A methionine at the very start of the chain, its greasy side chain on a loose end, marks one edge of this binding site. The rest is mostly helical, with leucines and small alanines bordered by charged residues. The target is a TetR/AcrR family transcriptional regulator C-terminal domain-containing protein from Actinomycetes, and the binder is an 87-residue minibinder. All structures and outcomes here are computed, and none comes from an assay.

Target sequence: MLERLLALLDEGGVPAAQAAWGVNVLLQSATATAAEESMRAQAQQRAEQEWDALSHALHEVDGRTHPRLHALADELLSGTPEERLSWSFRMLINGIAETPVRRG

Starting binder: SNSIVPSKPLKELIKFLVKGTKFMKILFIIKNELEEHPEKYSDEAEEDDKELVDFLIFGFFKDGKEFDKKLDKKVKKNGFEHLLENV

Predicted structure:
């Protein structure tokens, strides 16, 4: 598995040092997401209630005291879990590709 | 800092990570059920833990339809379908 991740990063043109450091970030993100979502699947009703409460709270935010939350409420709530997950990996991979490990 | 269209290898990496995350989620759901309700399952809990560890090790390293079929079969064999209906 680790070799396959490194091979795909290499084939995608990611420098080797950045791939070596970045693959751990990808694995940590995947593992943490899986653990968090497994707990939410067991408590489906509570997770739905928490999402509804968050949505209500974000739409009730006062734009004078919390202008960024007020302006971004819809975007913060947007997307399906799969869309968000795919976007997150794409964002992490772009960051890995663009972030030098050191200047040397 | 531009919008990078992923190359074919990076698109495949994203798909592999998404599928692997879903697979790990399924294994964590099964693990959590066994830990929360040990009385509901047999005194074979030690054997079930070993099977779960084997799934984590081999399943995360494998990608393909054959693995998906094996996972589905183990889910059905152990009666976990109801836990995974919304996965």

What happens with serine in place of Gly20, a residue in the binder's first helix with no lasting target contact?

Prediction: The substitution is neutral, and the starting design remains the current lead. Serine only grazes the target's Met1, probably too lightly to matter.

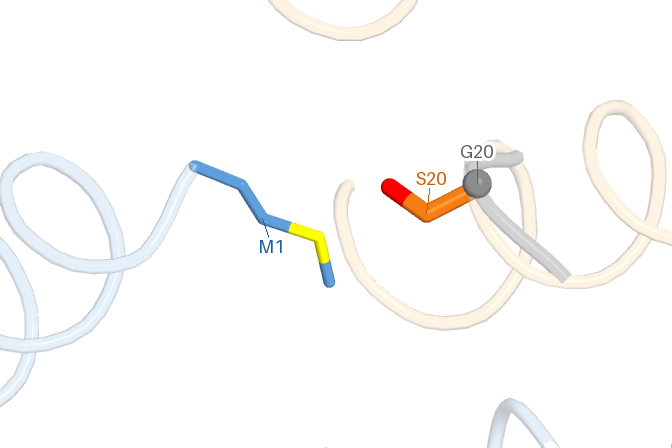
Serine in place of Gly20 near the target's Met1, with the old side chain gray, the new one orange and target residues blue. Here and below, any dashes link polar atoms that lie close in one sampled model; the text goes by what most predictions agree on, which may be fewer bonds.

How does the first helix take tyrosine in place of Ile14 and tryptophan in place of Ile29? Ile14 rests on the target's Ser86, Phe89, Arg90 and Ile93, and Ile29 on its Ser38 and Ala41.

Prediction: The mutant ranks far lower and is set aside. No reliable bound arrangement emerges. Either large ring might crowd the interface, but their effects cannot be separated.

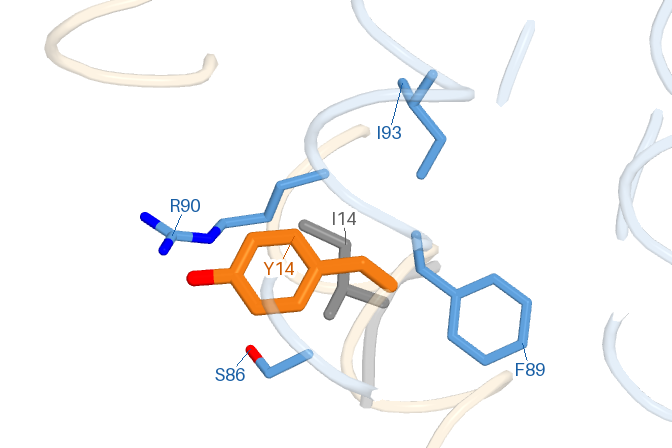
Tyrosine in place of Ile14, with the target's Ser86, Phe89, Arg90 and Ile93.

What about tryptophan in place of Phe28, with glutamate in place of Phe60? In the first helix, Phe28 covers the target's Ala34 and Ala35, while Phe60, on a loop, meets its Met1 and Leu27.

Prediction: The pair scores far above the start and becomes the current lead. Trp28 covers the same alanines, whose small side chains plausibly leave room for a broad ring. Glu60 has no stable contact, and the binder's Asp63 loses its salt bridge to the target's Arg4. The target's Met1 trades the binder's Phe61 for Met24 and Leu56, forming a backbone hydrogen bond with the latter. This rearrangement may matter, though neither substitution can be credited alone.

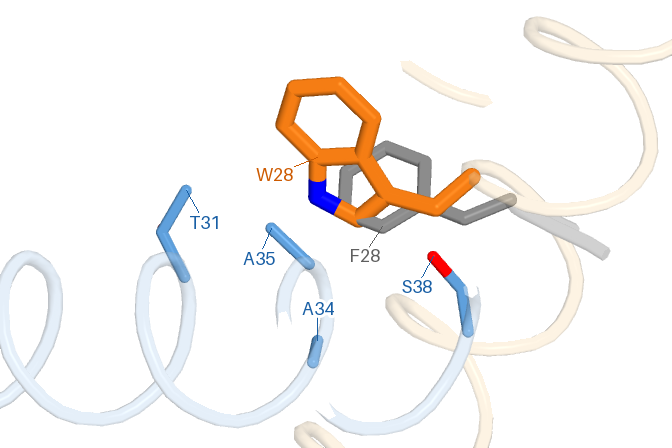
Tryptophan in place of Phe28, with the target's Thr31, Ala34, Ala35 and Ser38.

What follows from tyrosine in place of Lys22 and methionine in place of Leu56? Lys22, in the first helix, forms a salt bridge with the target's Glu82. Leu56, in the second, holds the target's Met1 through packing and the backbone bond.

Prediction: This mutant ranks worse than the current lead. The salt bridge disappears, and the binder's Phe58 leaves the target's Leu2, although Met56 retains leucine's contacts. Either substitution could be responsible.

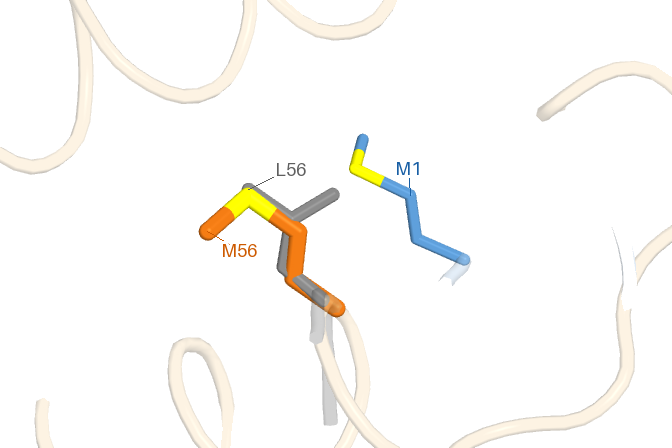
Methionine in place of Leu56, beside the target's Met1.

And methionine in place of Leu56 alone, against that same target methionine?

Prediction: It is computed to be strongly unfavorable. The contacts persist, and the binder's Gly59 even adds a backbone bond to the target's Met1, so they do not explain the drop. This substitution could, however, account for the preceding result.

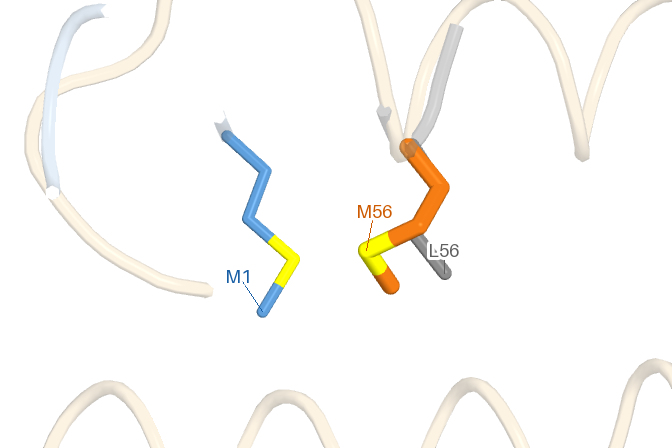
Methionine in place of Leu56, with the target's Met1.

How does threonine in place of Pro9 fare? This proline, early in the binder's first helix, touches the target's Glu11 and Gly12.

Prediction: The mutant ranks higher and takes over as the current lead. Thr9 keeps only the Gly12 contact. Nearby, the binder's Pro6 shifts from the target's Arg90 to Gly12, and its Leu10 does the reverse. Removing the rigid proline ring may let this end of the helix settle more comfortably.

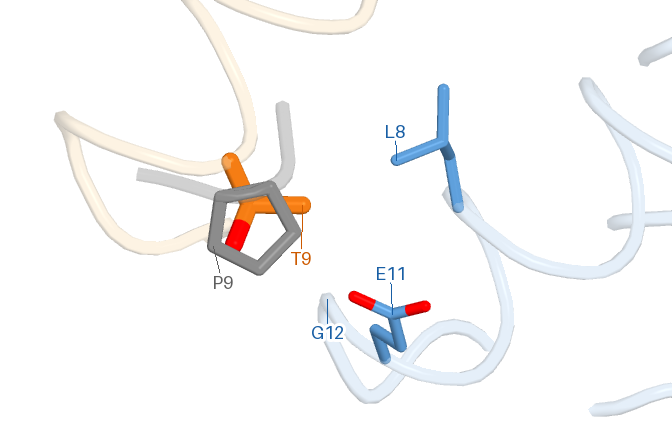
Threonine in place of Pro9, with the target's Leu8, Glu11 and Gly12.

What comes of tryptophan in place of Leu10 and phenylalanine in place of Ile57? Leu10 lies against the target's Arg90 and Ile93. Ile57, in the second helix, makes backbone bonds with the target's Met1 and Leu2 and also leans on Leu2.

Prediction: The pair scores below the current lead. Trp10 leaves Arg90, reaches the target's Gly12 and hydrogen-bonds to its Asn94, while Phe57 keeps the backbone bonds but packs against the target's Leu27. The binder's Pro6 and Thr9 both lose Gly12, suggesting that tryptophan displaces them, though it is not tested alone.

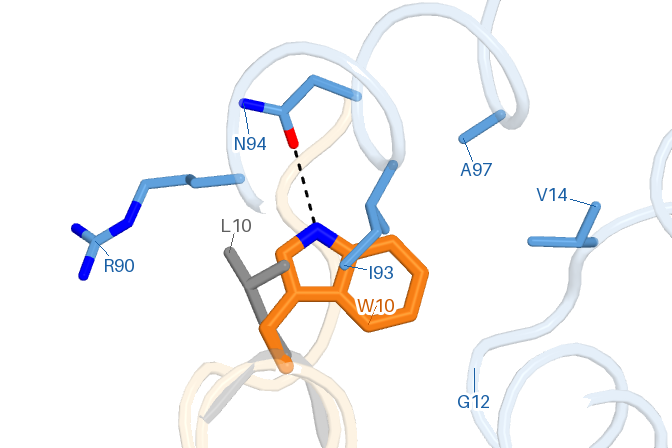
Tryptophan in place of Leu10, with the target's Gly12, Arg90, Ile93 and Asn94.

What does glycine in place of Lys22 do, given that lysine's pairing with the target's Glu82?

Prediction: The ranking hardly moves, and the current lead stays. The salt bridge is gone, while the binder's Ile4 picks up the target's Ala97 and Glu98. The charge pair appears dispensable.

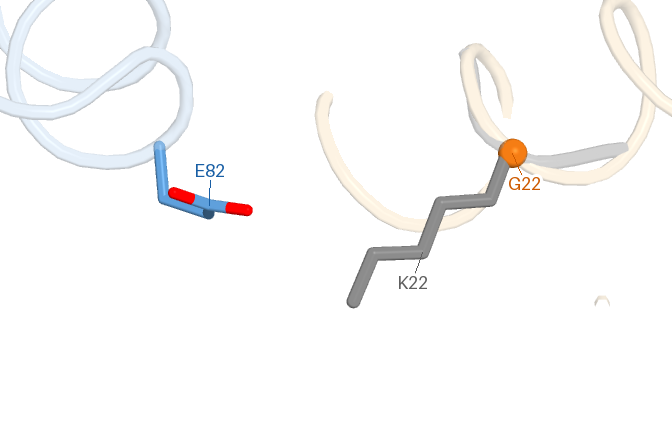
Glycine in place of Lys22, with the target's Glu82.

What if phenylalanine in place of Leu17 accompanies methionine in place of Leu56? Leu17, in the first helix, nestles among the target's Leu5, Leu26 and Phe89, and Leu56 holds its Met1.

Prediction: The combination is strongly deleterious. The complex cannot be modelled with confidence. A ring might overfill the space around Leu17, but Met56 already fares poorly by itself.

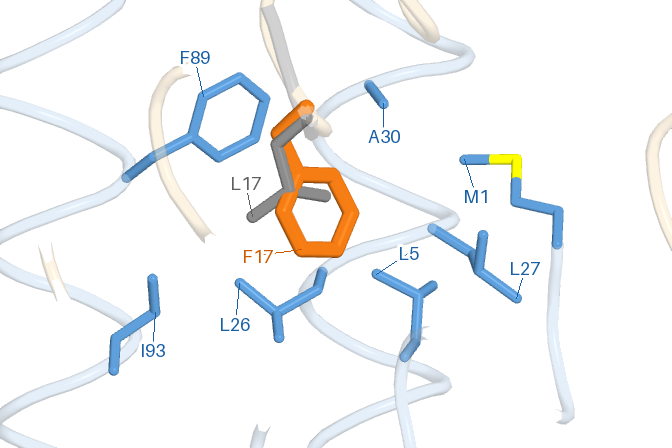
Phenylalanine in place of Leu17, with target residues including Leu5, Leu26 and Phe89.

How about tryptophan in place of Leu13 and lysine in place of Leu56? Leu13, in the first helix, contacts the target's Leu8, Leu9 and Ile93, while Leu56 sits on its Met1.

Prediction: This mutant ranks much worse, with no trustworthy placement on the target. Bulk in a snug hydrophobic patch and charge beside a methionine are both plausible causes.

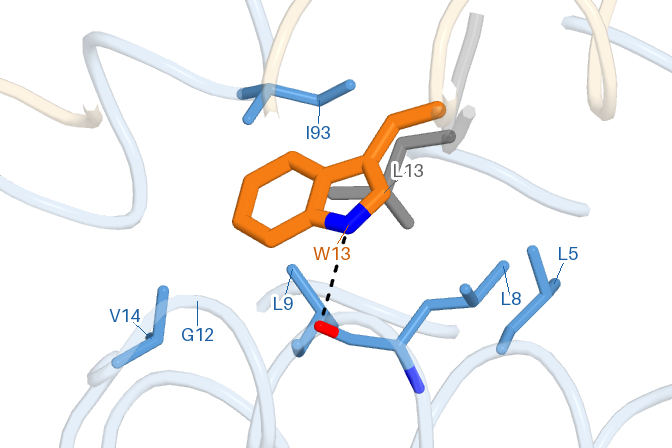
Tryptophan in place of Leu13, with target residues including Leu8, Leu9 and Ile93.

Does leucine in place of Ile29, which now touches the target's Ser38, make a difference?

Prediction: It is neutral and is not carried forward. Leucine keeps Ser38 and adds the target's Gln42, which also hydrogen-bonds to the binder's Asn32. This polar edge seems to accept either isomer.

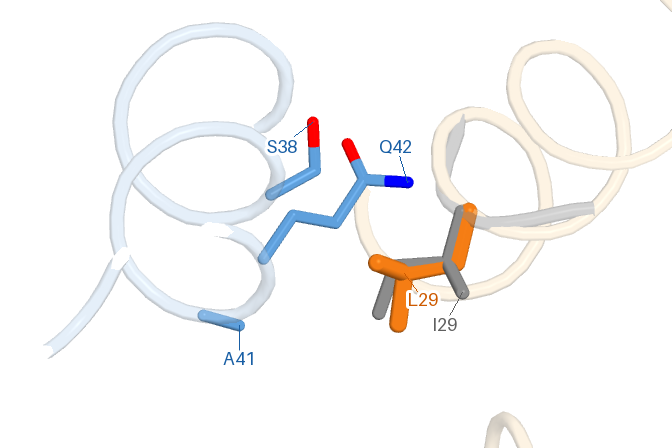
Leucine in place of Ile29, with the target's Ser38, Ala41 and Gln42.

What results from phenylalanine in place of Ile57 and isoleucine in place of Lys62? Ile57 pairs with the backbone of the target's Met1 and Leu2, and Lys62, on a loop, rests against its Arg4.

Prediction: The mutant ranks level with the current lead, which stays. Phe57 loses side-chain packing on Leu2 but preserves the backbone bonds, and Ile62 merely brushes Arg4. That tolerance hints that Trp10 caused the earlier decline involving Phe57.

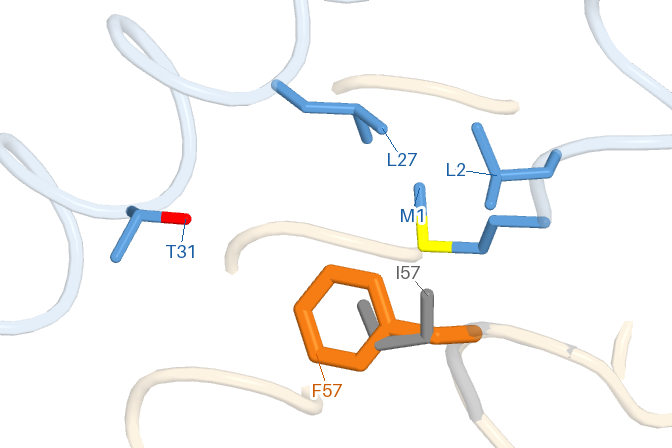
Phenylalanine in place of Ile57, with the target's Met1, Leu2, Leu27 and Thr31.

What is the effect of phenylalanine in place of Leu56, the binder residue bonded to and packed against the target's Met1?

Prediction: It scores far below the current lead. Both interactions survive, so the contacts offer no explanation. Leucine's particular shape may matter to the local fit or the binder's own fold.

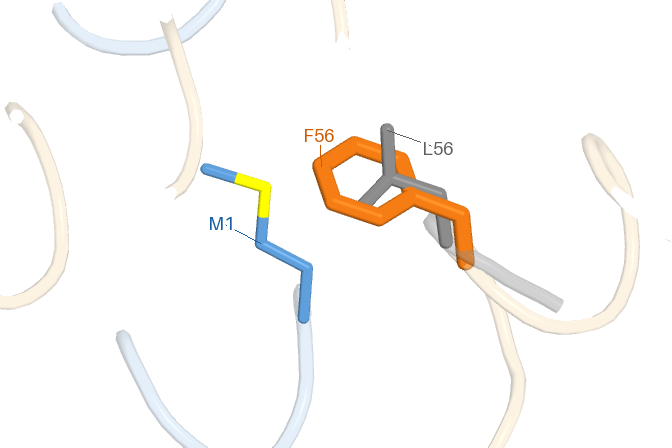
Phenylalanine in place of Leu56, with the target's Met1.

Where do serine in place of Ile4 and arginine in place of Val18 lead? Ile4, on a loop, skims the target's Gly12 and Glu98. Val18, in the first helix, meets its Leu85 and Phe89.

Prediction: The pair is neutral and is left behind. Ser4 still skims Gly12. Arg18 gives up Leu85, keeps Phe89, and hydrogen-bonds to the target's Ser86 and the backbone of its Glu82. The polar gains may simply offset lost hydrophobic packing.

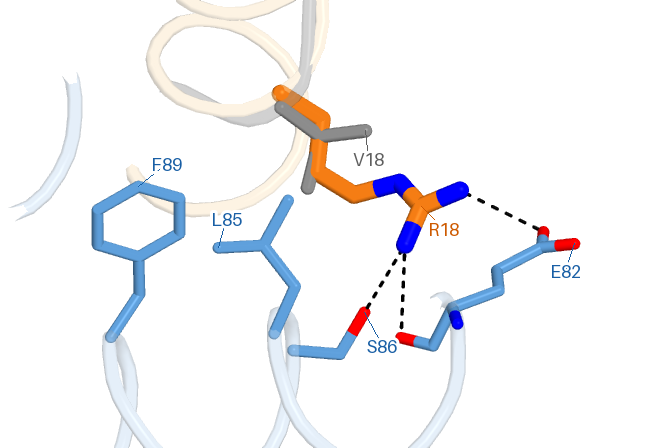
Arginine in place of Val18, with the target's Glu82, Leu85, Ser86 and Phe89.

What about alanine in place of Asn2 and isoleucine in place of Leu13? Asn2, on a loop, lightly meets the target's Gly13, and Leu13 fits against its Leu8, Leu9 and Ile93.

Prediction: The ranking is essentially unchanged, so the current lead holds. Ala2 makes no lasting contact, and Ile13 keeps leucine's partners, as might be expected from its similar size and chemistry.

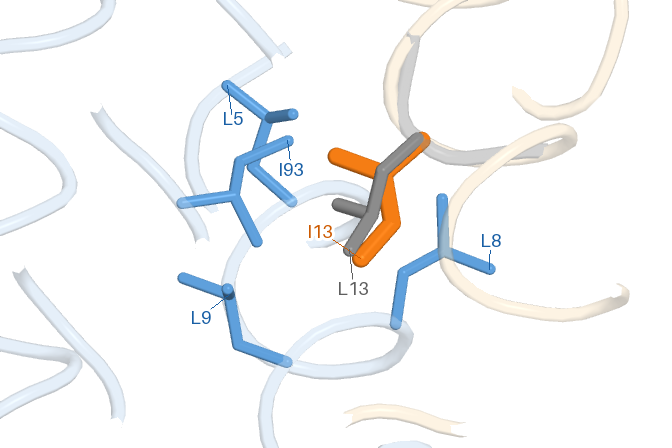
Isoleucine in place of Leu13, with the target's Leu5, Leu8, Leu9 and Ile93.

How does leucine in place of Phe16 compare? This first-helix ring lies across the target's Met1, Arg4 and Leu5.

Prediction: It scores about the same and is not kept. Leu16 retains Arg4 and Leu5 but lets go of Met1, which the binder's Phe61 now touches. An aromatic ring seems optional here.

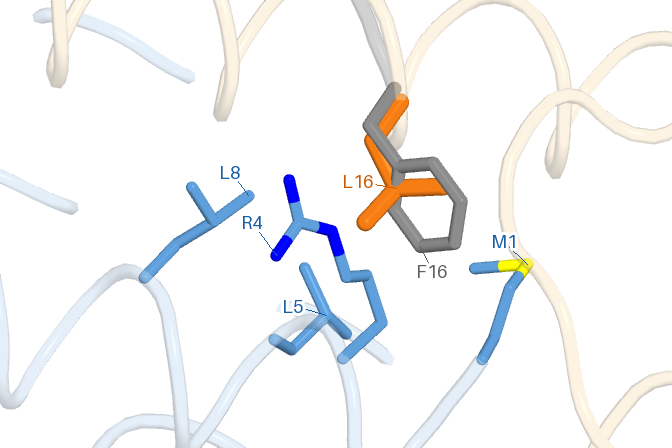
Leucine in place of Phe16, with the target's Met1, Arg4, Leu5 and Leu8.

With Thr9 present, what does methionine in place of Leu56 do at the target's Met1?

Prediction: The substitution is computed to be unfavorable. Met56 keeps the packing and backbone bond, and the binder's Phe61 gains contact with Met1, leaving the decline unexplained.

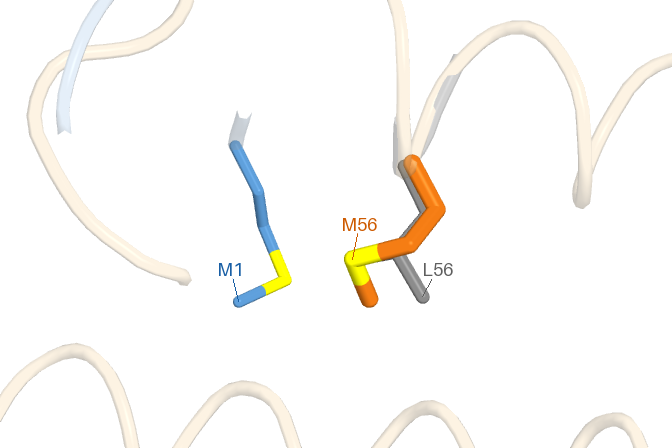
Methionine in place of Leu56, next to the target's Met1.

The best design overall carries threonine in place of Pro9, tryptophan in place of Phe28 and glutamate in place of Phe60. It ranks far above the start, with a confidently modelled interface.

Final binder: SNSIVPSKTLKELIKFLVKGTKFMKILWIIKNELEEHPEKYSDEAEEDDKELVDFLIFGEFKDGKEFDKKLDKKVKKNGFEHLLENV

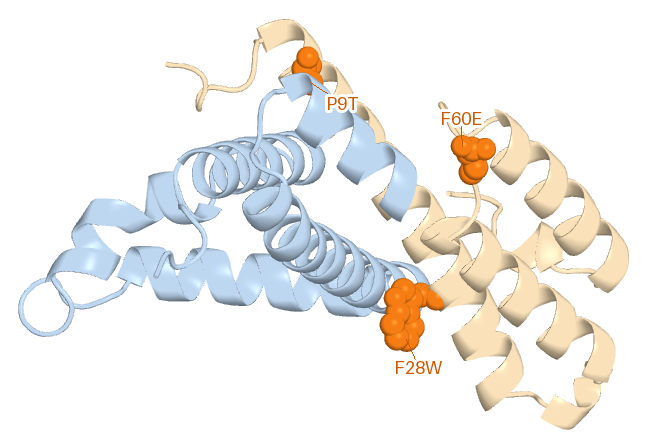
The final complex, with the target pale blue, the binder pale orange and side chains that differ from the start as orange spheres.

So what does this target want? The predictions favor a helix that lays medium-sized hydrophobic side chains, at binder positions 10, 13, 14 and 17, along the target's leucines, Phe89, Arg90 and Ile93. They prefer threonine to proline at position 9, and favor Trp28 over the target's alanines in combination with Glu60. At the target's chain start, they favor backbone pairing through binder positions 56 and 57, with leucine at 56, since every mutant replacing it ranks lower.

Binder positions 16, 18, 20, 22 and 57 appear more forgiving, and extra hydrogen bonds bring no assured gain. Aromatic rings at positions 10, 13, 14, 17 and 29 are best avoided, with the caveat that each is tested only alongside another substitution.